Q: What surface does this nanobody cover on its target, a putative chaperone protein from Escherichia coli?

The target: MGQGDAMYELGKYYLTNNDDPENNAEAIQWLTGAAQRGRIEAIFLLAEMYLYGTKDIAKDENHALHWYEKATRLGSTEAQHQTAAMYAQGTGTKIDNKQAWMWLTIAGNNNPWIEKDALRCLMSEQDIQDAEQTAANCKRLLRI

The starting binder: EVQLVESGGGLVQAGGSLRLSCVASGIRKGYFRMAWYRQPPGNERDWVATIFGDNTEYADSVKGRFTVSRDNAKNTLYLQMNSLEPEDTATYYCWDRLYEIWGQGTLVTVSS

Computed backbone of the complex, before any changes:
């Protein structure tokens, strides 16, 4: 807990006190350590770097999704919406409308990238039922 | 020390345009994700637009009407809002991921 906070602060320090703002190698090491320890803010910084790419990190949408999924399981509503959108749009993954529906259900219906009603048009009634059941189980097990 | 200050809000008729500004004071390297959010009266804060480097994203409700841009020399984030509708009435906030800060907001009122 304290290690993740200290690692995050070091990562931020290197991001904000770097002579070359596009050279993030030192920051990435510290942010990765913080993210591995569950520091949500570090997860988002890393995920965004993978999603869009930087000089130090080649764009890798699949790697970004793995980080967003970690924040999602830690209860971040923002990450749950991002993960739902990525599954619905096939960003970093094959399109998976059941996963998208599940995370939209957990996070709430107010996703700015996808609408649940539009997603319904792409899903069978059984797919929706399965996703709803999985969402209920997931909320219970994660106690978020 | 680090602050975001929005400006440019006001009263405008439907179909009109406004340009919002968000000036970042004390920010030395404004490179990571910055975003515009809005809070309609009596509602929750909703995402509007994001900029990260040269990448931009928009909520469906504003796509094609709003444009986000950044002037790094001025440490300023802009939101150009065209074809305004009464539903766009809200307090608009800018947000910075790296510093984890919000601005104070600027009110936009769109009348019929």
């Amino acid at each position: 807990m304290g290690q993740g906070d200290a690692m995050y602060e070091l990562g931020k320090y290197y991001l904000t006190n770097n002579d070359d703002p596009e050279n993030n190698a030192e920051a990435i090491q510290w942010l990765t350590g913080a993210a591995q320890r569950g520091r949500i803010e570090a997860i988002f910084l890393l995920a965004e770097m993978y999603l869009y790419g930087t000089k130090d990190i080649a764009k890798d949408e699949n790697h970004a999704l793995h980080w967003y999924e970690k924040a999602t399981r830690l209860g971040s509503t923002e990450a749950q919406h991002q993960t739902a959108a990525m599954y619905a749009q096939g960003t970093g993954t094959k399109i998976d409308n059941k996963q998208a529906w599940m995370w939209l259900t957990i996070a709430g219906n107010n996703n700015p990238w996808i609408e649940k009603d539009a997603l319904r048009c792409l899903m069978s009634e059984q797919d929706i039922q399965d996703a709803e059941q999985t969402a209920a189980n997931c909320k219970r097990l994660l106690r978020i | 020390e680090v602050q975001l200050v929005e400006s440019g809000g006001g009263l405008v008729q439907a179909g009109g345009s406004l340009r919002l500004s968000c000036v970042a004071s004390g920010i030395r390297k404004g490179y990571f994700r910055m975003a515009w959010y809005r809070q309609p009266p009596g509602n929750e804060r909703d995402w509007v637009a994001t900029i990260f480097g040269d990448n931009t994203e928009y909520a469906d409700s504003v796509k094609g009407r709003f444009t986000v841009s950044r002037d790094n020399a001025k440490n300023t984030l802009y939101l150009q809002m065209n074809s305004l509708e009464p539903e766009d009435t809200a307090t608009y906030y800018c947000w910075d991921r790296l510093y984890e800060i919000w601005g104070q907001g600027t009110l936009v009122t769109v009348s019929s």

A: It covers a largely helical surface, where the target's hydrophobic Leu15, Phe44, Leu45, Met49 and Tyr52 lie alongside acidic Glu48 and Glu78. All structures and outcomes here are computed, not measured. Numbering runs sequentially along each chain, without an antibody scheme.

Q: Does combining K29L, F32Y, R33D and R97K in the binder damage binding?

A: It does; predicted binding suffers badly, and no reliable pose emerges. The binder's Arg33 in CDR1 and Arg97 in CDR3 originally form salt bridges with target Glu48. Aspartate might repel that acid, but no mutation is isolated here.

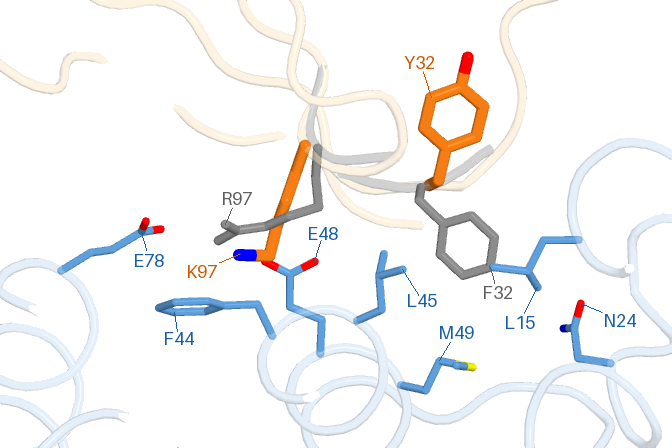
R97K and F32Y are overlaid on the earlier pose near target Glu48 and Met49, with old side chains gray, new ones orange and target residues blue. These views use one predicted model apiece and draw its polar contacts as dashes; a bond that most other predictions lack is treated as absent in the text.

Q: What do R28L and F52V do to engagement?

A: Stronger engagement is predicted, making this candidate the baseline. Binder position 28 has no steady contact either way. In CDR2, valine keeps phenylalanine's packing against target Tyr52 but leaves Glu48. The smaller side chain may let neighbours settle: binder Arg33 gains a salt bridge to target Glu78.

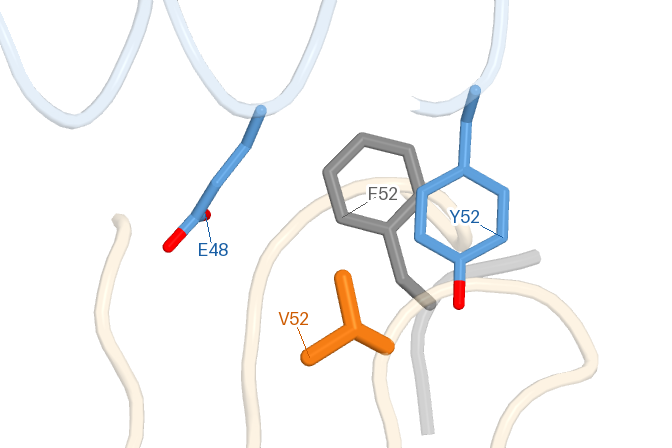
F52V appears beside target Glu48 and Tyr52.

Q: Summarise the effect of Y31A, V52R, D54V and Y99N.

A: Greatly reduced predicted binding, without a dependable pose. In the baseline, Tyr31 rests against target Met49 and Thr54, and binder Tyr99 against target Thr16, so losing both rings may contribute.

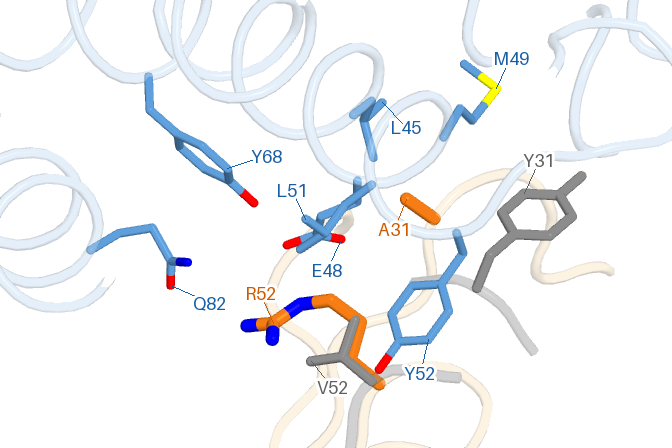
Y31A and V52R are overlaid on the earlier pose near target Met49 and Tyr52.

Q: Do Y31W, V52I, A59P and R97S weaken or strengthen the grip?

A: They weaken the modelled grip sharply, leaving the pose uncertain. One plausible cause is that serine cannot reproduce binder Arg97's salt bridges to target Glu48 and Glu78.

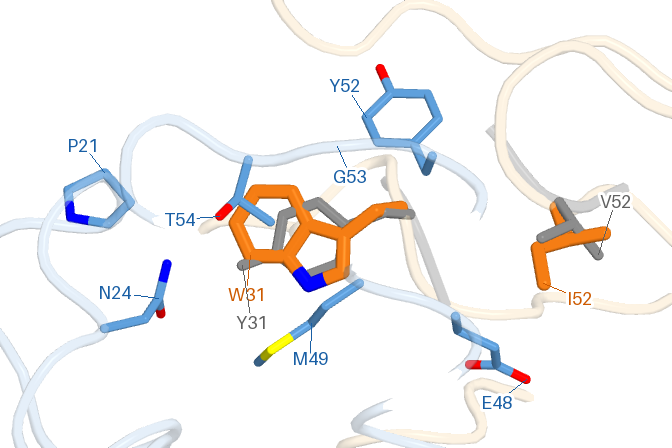
Y31W and V52I appear with target Asn24, Met49 and Tyr52.

Q: Assume K29P, G30H, M34Q and V52R are introduced. Does binding drop?

A: No, it's predicted to stay about level, and the baseline stands. Binder Pro29 gives up lysine's hydrogen bonds, while the new His30 hydrogen-bonds to target Tyr52 and the new Arg52 lies against target Glu48. Gains and losses may cancel.

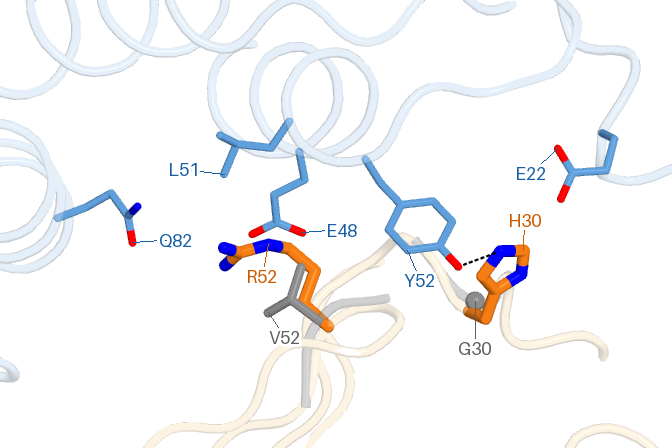
V52R and G30H appear with target Glu48 and Tyr52.

Q: Do V52W and G53I damage binding?

A: They do; computed binding suffers severely, with no trustworthy pose. Two bulkier CDR2 side chains may crowd the spot where binder Val52 meets target Tyr52.

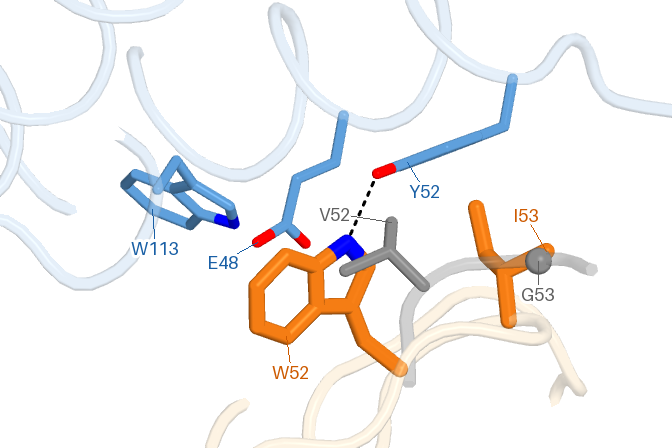
V52W and G53I appear with target Glu48, Tyr52 and Trp113.

Q: Predict the consequence of D54L, N55L, A59V and R97W.

A: Probably weaker engagement, in a different pose. The new CDR2 leucines find contacts, including target Met86 and Trp113, but binder Trp97 only grazes target Tyr8. The added packing apparently cannot make up for losses that include arginine's salt bridges.

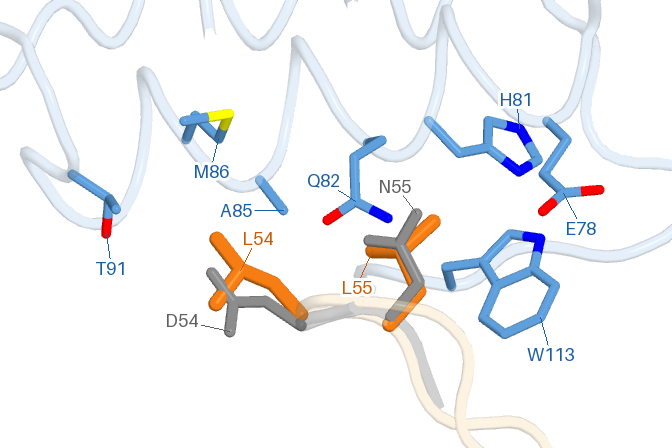
D54L and N55L appear near target Gln82, Met86 and Trp113, with the old binder overlaid on the new pose.

Q: How would you sum up F32N with G53R?

A: Much reduced predicted binding, with a shifted pose. Binder Phe32 nestles against target Leu15, Leu45 and Met49, whereas asparagine holds no steady contact and the new Arg53 merely brushes a target loop. Uncovering that hydrophobic patch is probably costly.

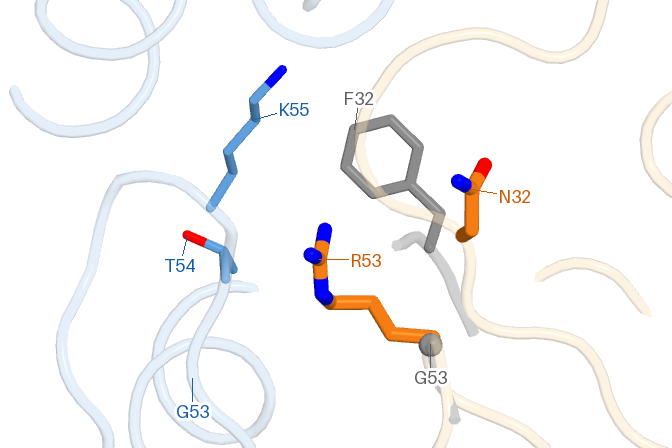
F32N and G53R appear near target Gly53, Thr54 and Lys55, with the old binder overlaid on the new pose.

Q: Does E57G loosen or tighten the grip?

A: It tightens the predicted grip and joins the baseline. The CDR2 glutamate has no steady partner, while glycine lightly touches target Pro112 and Trp113. Removing the side chain may allow a closer fit, since binder Thr50 now meets target Trp113 and binder Val52 reaches target Glu48.

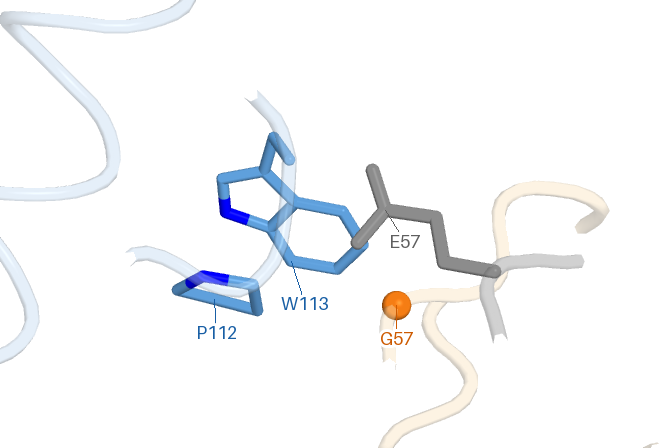
E57G appears beside target Pro112 and Trp113.

Q: Suppose L28R and N55D go in. Does binding fall?

A: No, it's expected to hold roughly steady, so neither is kept. Binder position 28 still lacks a steady contact. Position 55 trades a glancing touch on target Trp113 for packing and a hydrogen bond with Tyr52, without evident net benefit.

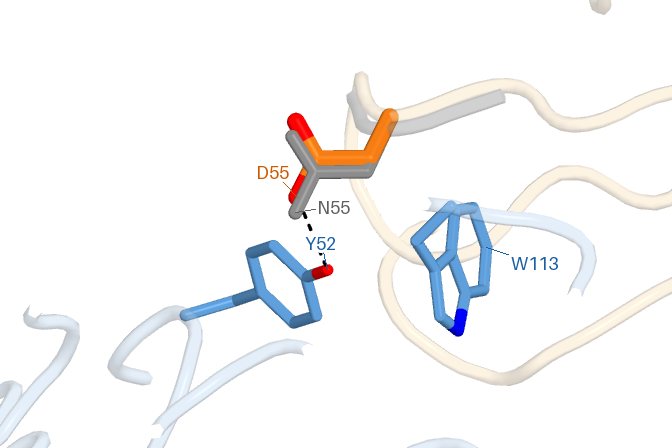
N55D appears with target Tyr52 and Trp113.

Q: Assess whether K29P, Y31P, M34Q and N55D harm binding.

A: They don't; predicted binding improves, and all four enter the baseline. Binder Pro31 retains contact with target Tyr52 and Thr54, and binder Asp55 hydrogen-bonds to that tyrosine. In CDR1, Pro29 loses lysine's hydrogen bonds and position 34 stays out of contact. The prolines may stiffen this loop favorably, but no single mutation can take the credit.

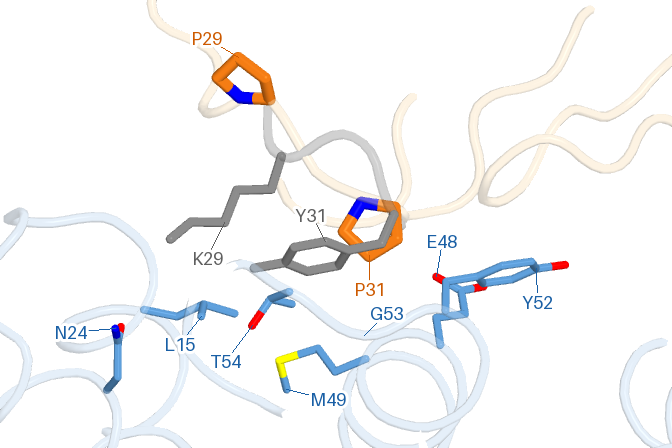
Y31P and K29P appear with target Asn24, Tyr52 and Thr54.

Q: What happens to engagement with V52I and E100G?

A: It's predicted to weaken. Isoleucine keeps valine's contacts, so the likelier cause is losing Glu100 in CDR3, which hydrogen-bonds to target Tyr8 and pairs with the positive charge of target Lys12. Glycine does neither.

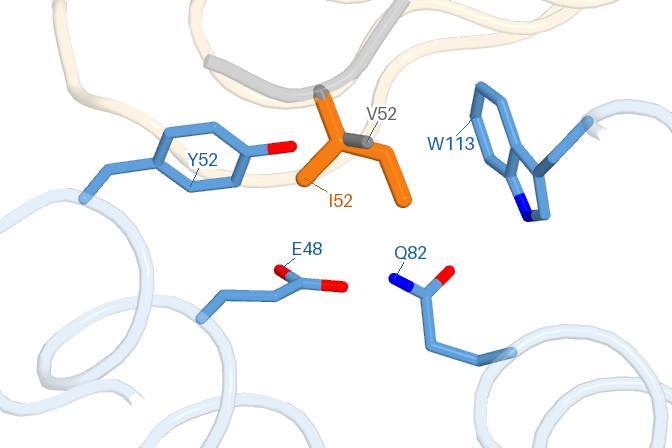
V52I appears with target Glu48, Tyr52 and Trp113.

Q: Summarise the consequence of G53L.

A: Sharply reduced predicted binding. The binder's glycine just skims target Tyr52. Leucine packs against that ring, but binder Pro31 loses target Tyr52 and Thr54, and binder Thr50 loses target Trp113. The extra bulk seems to wedge its neighbours away.

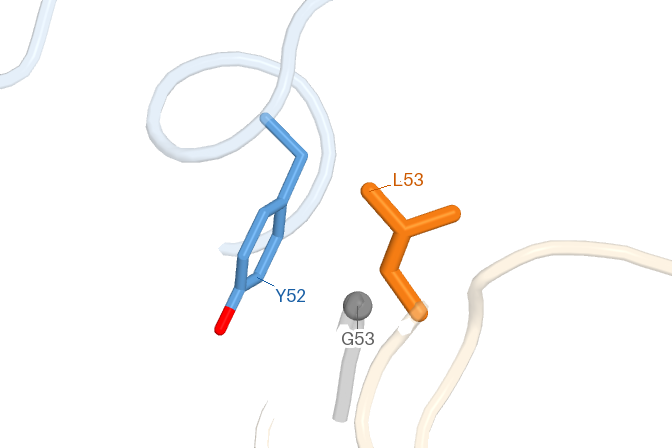
G53L appears beside target Tyr52.

Q: Is the grip weaker or stronger with T50S and G53N?

A: Weaker, by prediction. Serine lacks threonine's methyl group and loses its contact with target Trp113. Asparagine lies against target Tyr52, perhaps crowding it as leucine seems to. Either could contribute.

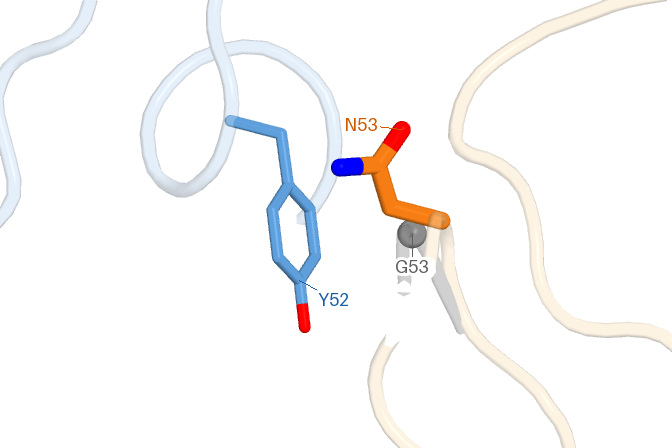
G53N appears beside target Tyr52.

Q: Assume L28I and R97K are made. Does binding decline?

A: Yes, it's predicted to drop steeply, with no convincing pose. Baseline Leu28 now touches target Thr16, so its replacement may matter. The stronger suspect is lysine: it keeps the charge but lacks the broad guanidinium group with which binder Arg97 can bridge target Glu48 and Glu78.

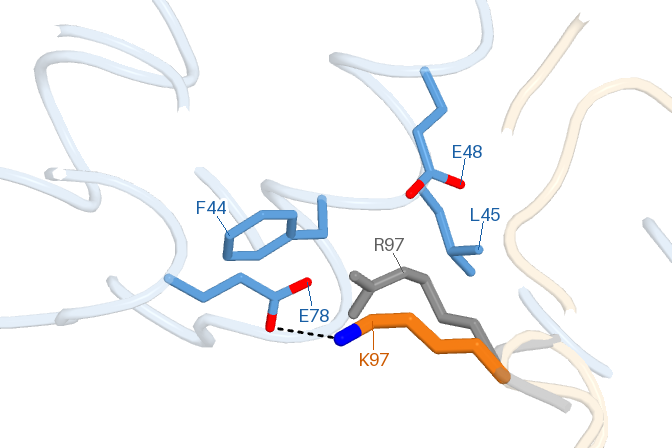
R97K appears with target Phe44, Leu45, Glu48 and Glu78.

Q: Do V52F, D55W, T56V and G57I damage binding?

A: They do; modelled binding suffers greatly. All four new CDR2 residues touch target Trp113, yet binder Thr50 loses it, and framework Trp47 loses target Pro112. The enlarged loop may no longer sit flush.

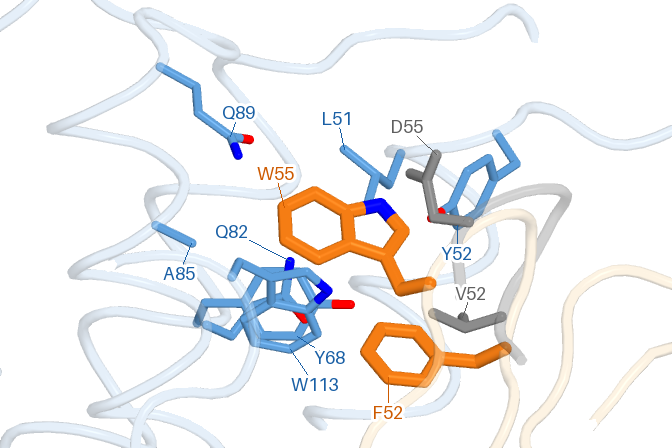
D55W and V52F appear with target Tyr52, Gln82 and Trp113.

Q: Which candidate is best overall?

A: The one carrying R28L, K29P, Y31P, M34Q, F52V, N55D and E57G. It is predicted to bind far better than the start, with a confidently modelled interface.

Its sequence: EVQLVESGGGLVQAGGSLRLSCVASGILPGPFRQAWYRQPPGNERDWVATIVGDDTGYADSVKGRFTVSRDNAKNTLYLQMNSLEPEDTATYYCWDRLYEIWGQGTLVTVSS

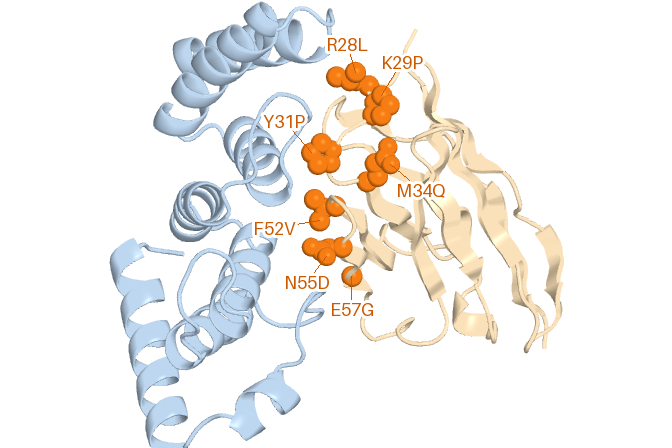
The whole complex shows the target in pale blue and the binder in pale orange, with side chains that differ from the start as orange spheres.

Q: What does this target want from a binder?

A: The predictions favor arginines at binder positions 33 and 97, facing target Glu48 and Glu78, and an acid at 100 for target Lys12. They favor hydrophobic Phe32 and Leu98 on the binder, covering target Leu15, Leu45 and Met49. These preferences rest on contacts and combined mutations.

Near target Tyr52 and Trp113, they favor a compact CDR2 with Thr50, Val52 and glycines at 53 and 57, both glycines supported by single mutations. They argue against replacing binder Arg97, even with lysine, making position 32 small and polar, or adding CDR2 bulk that gains one contact at the expense of its neighbours.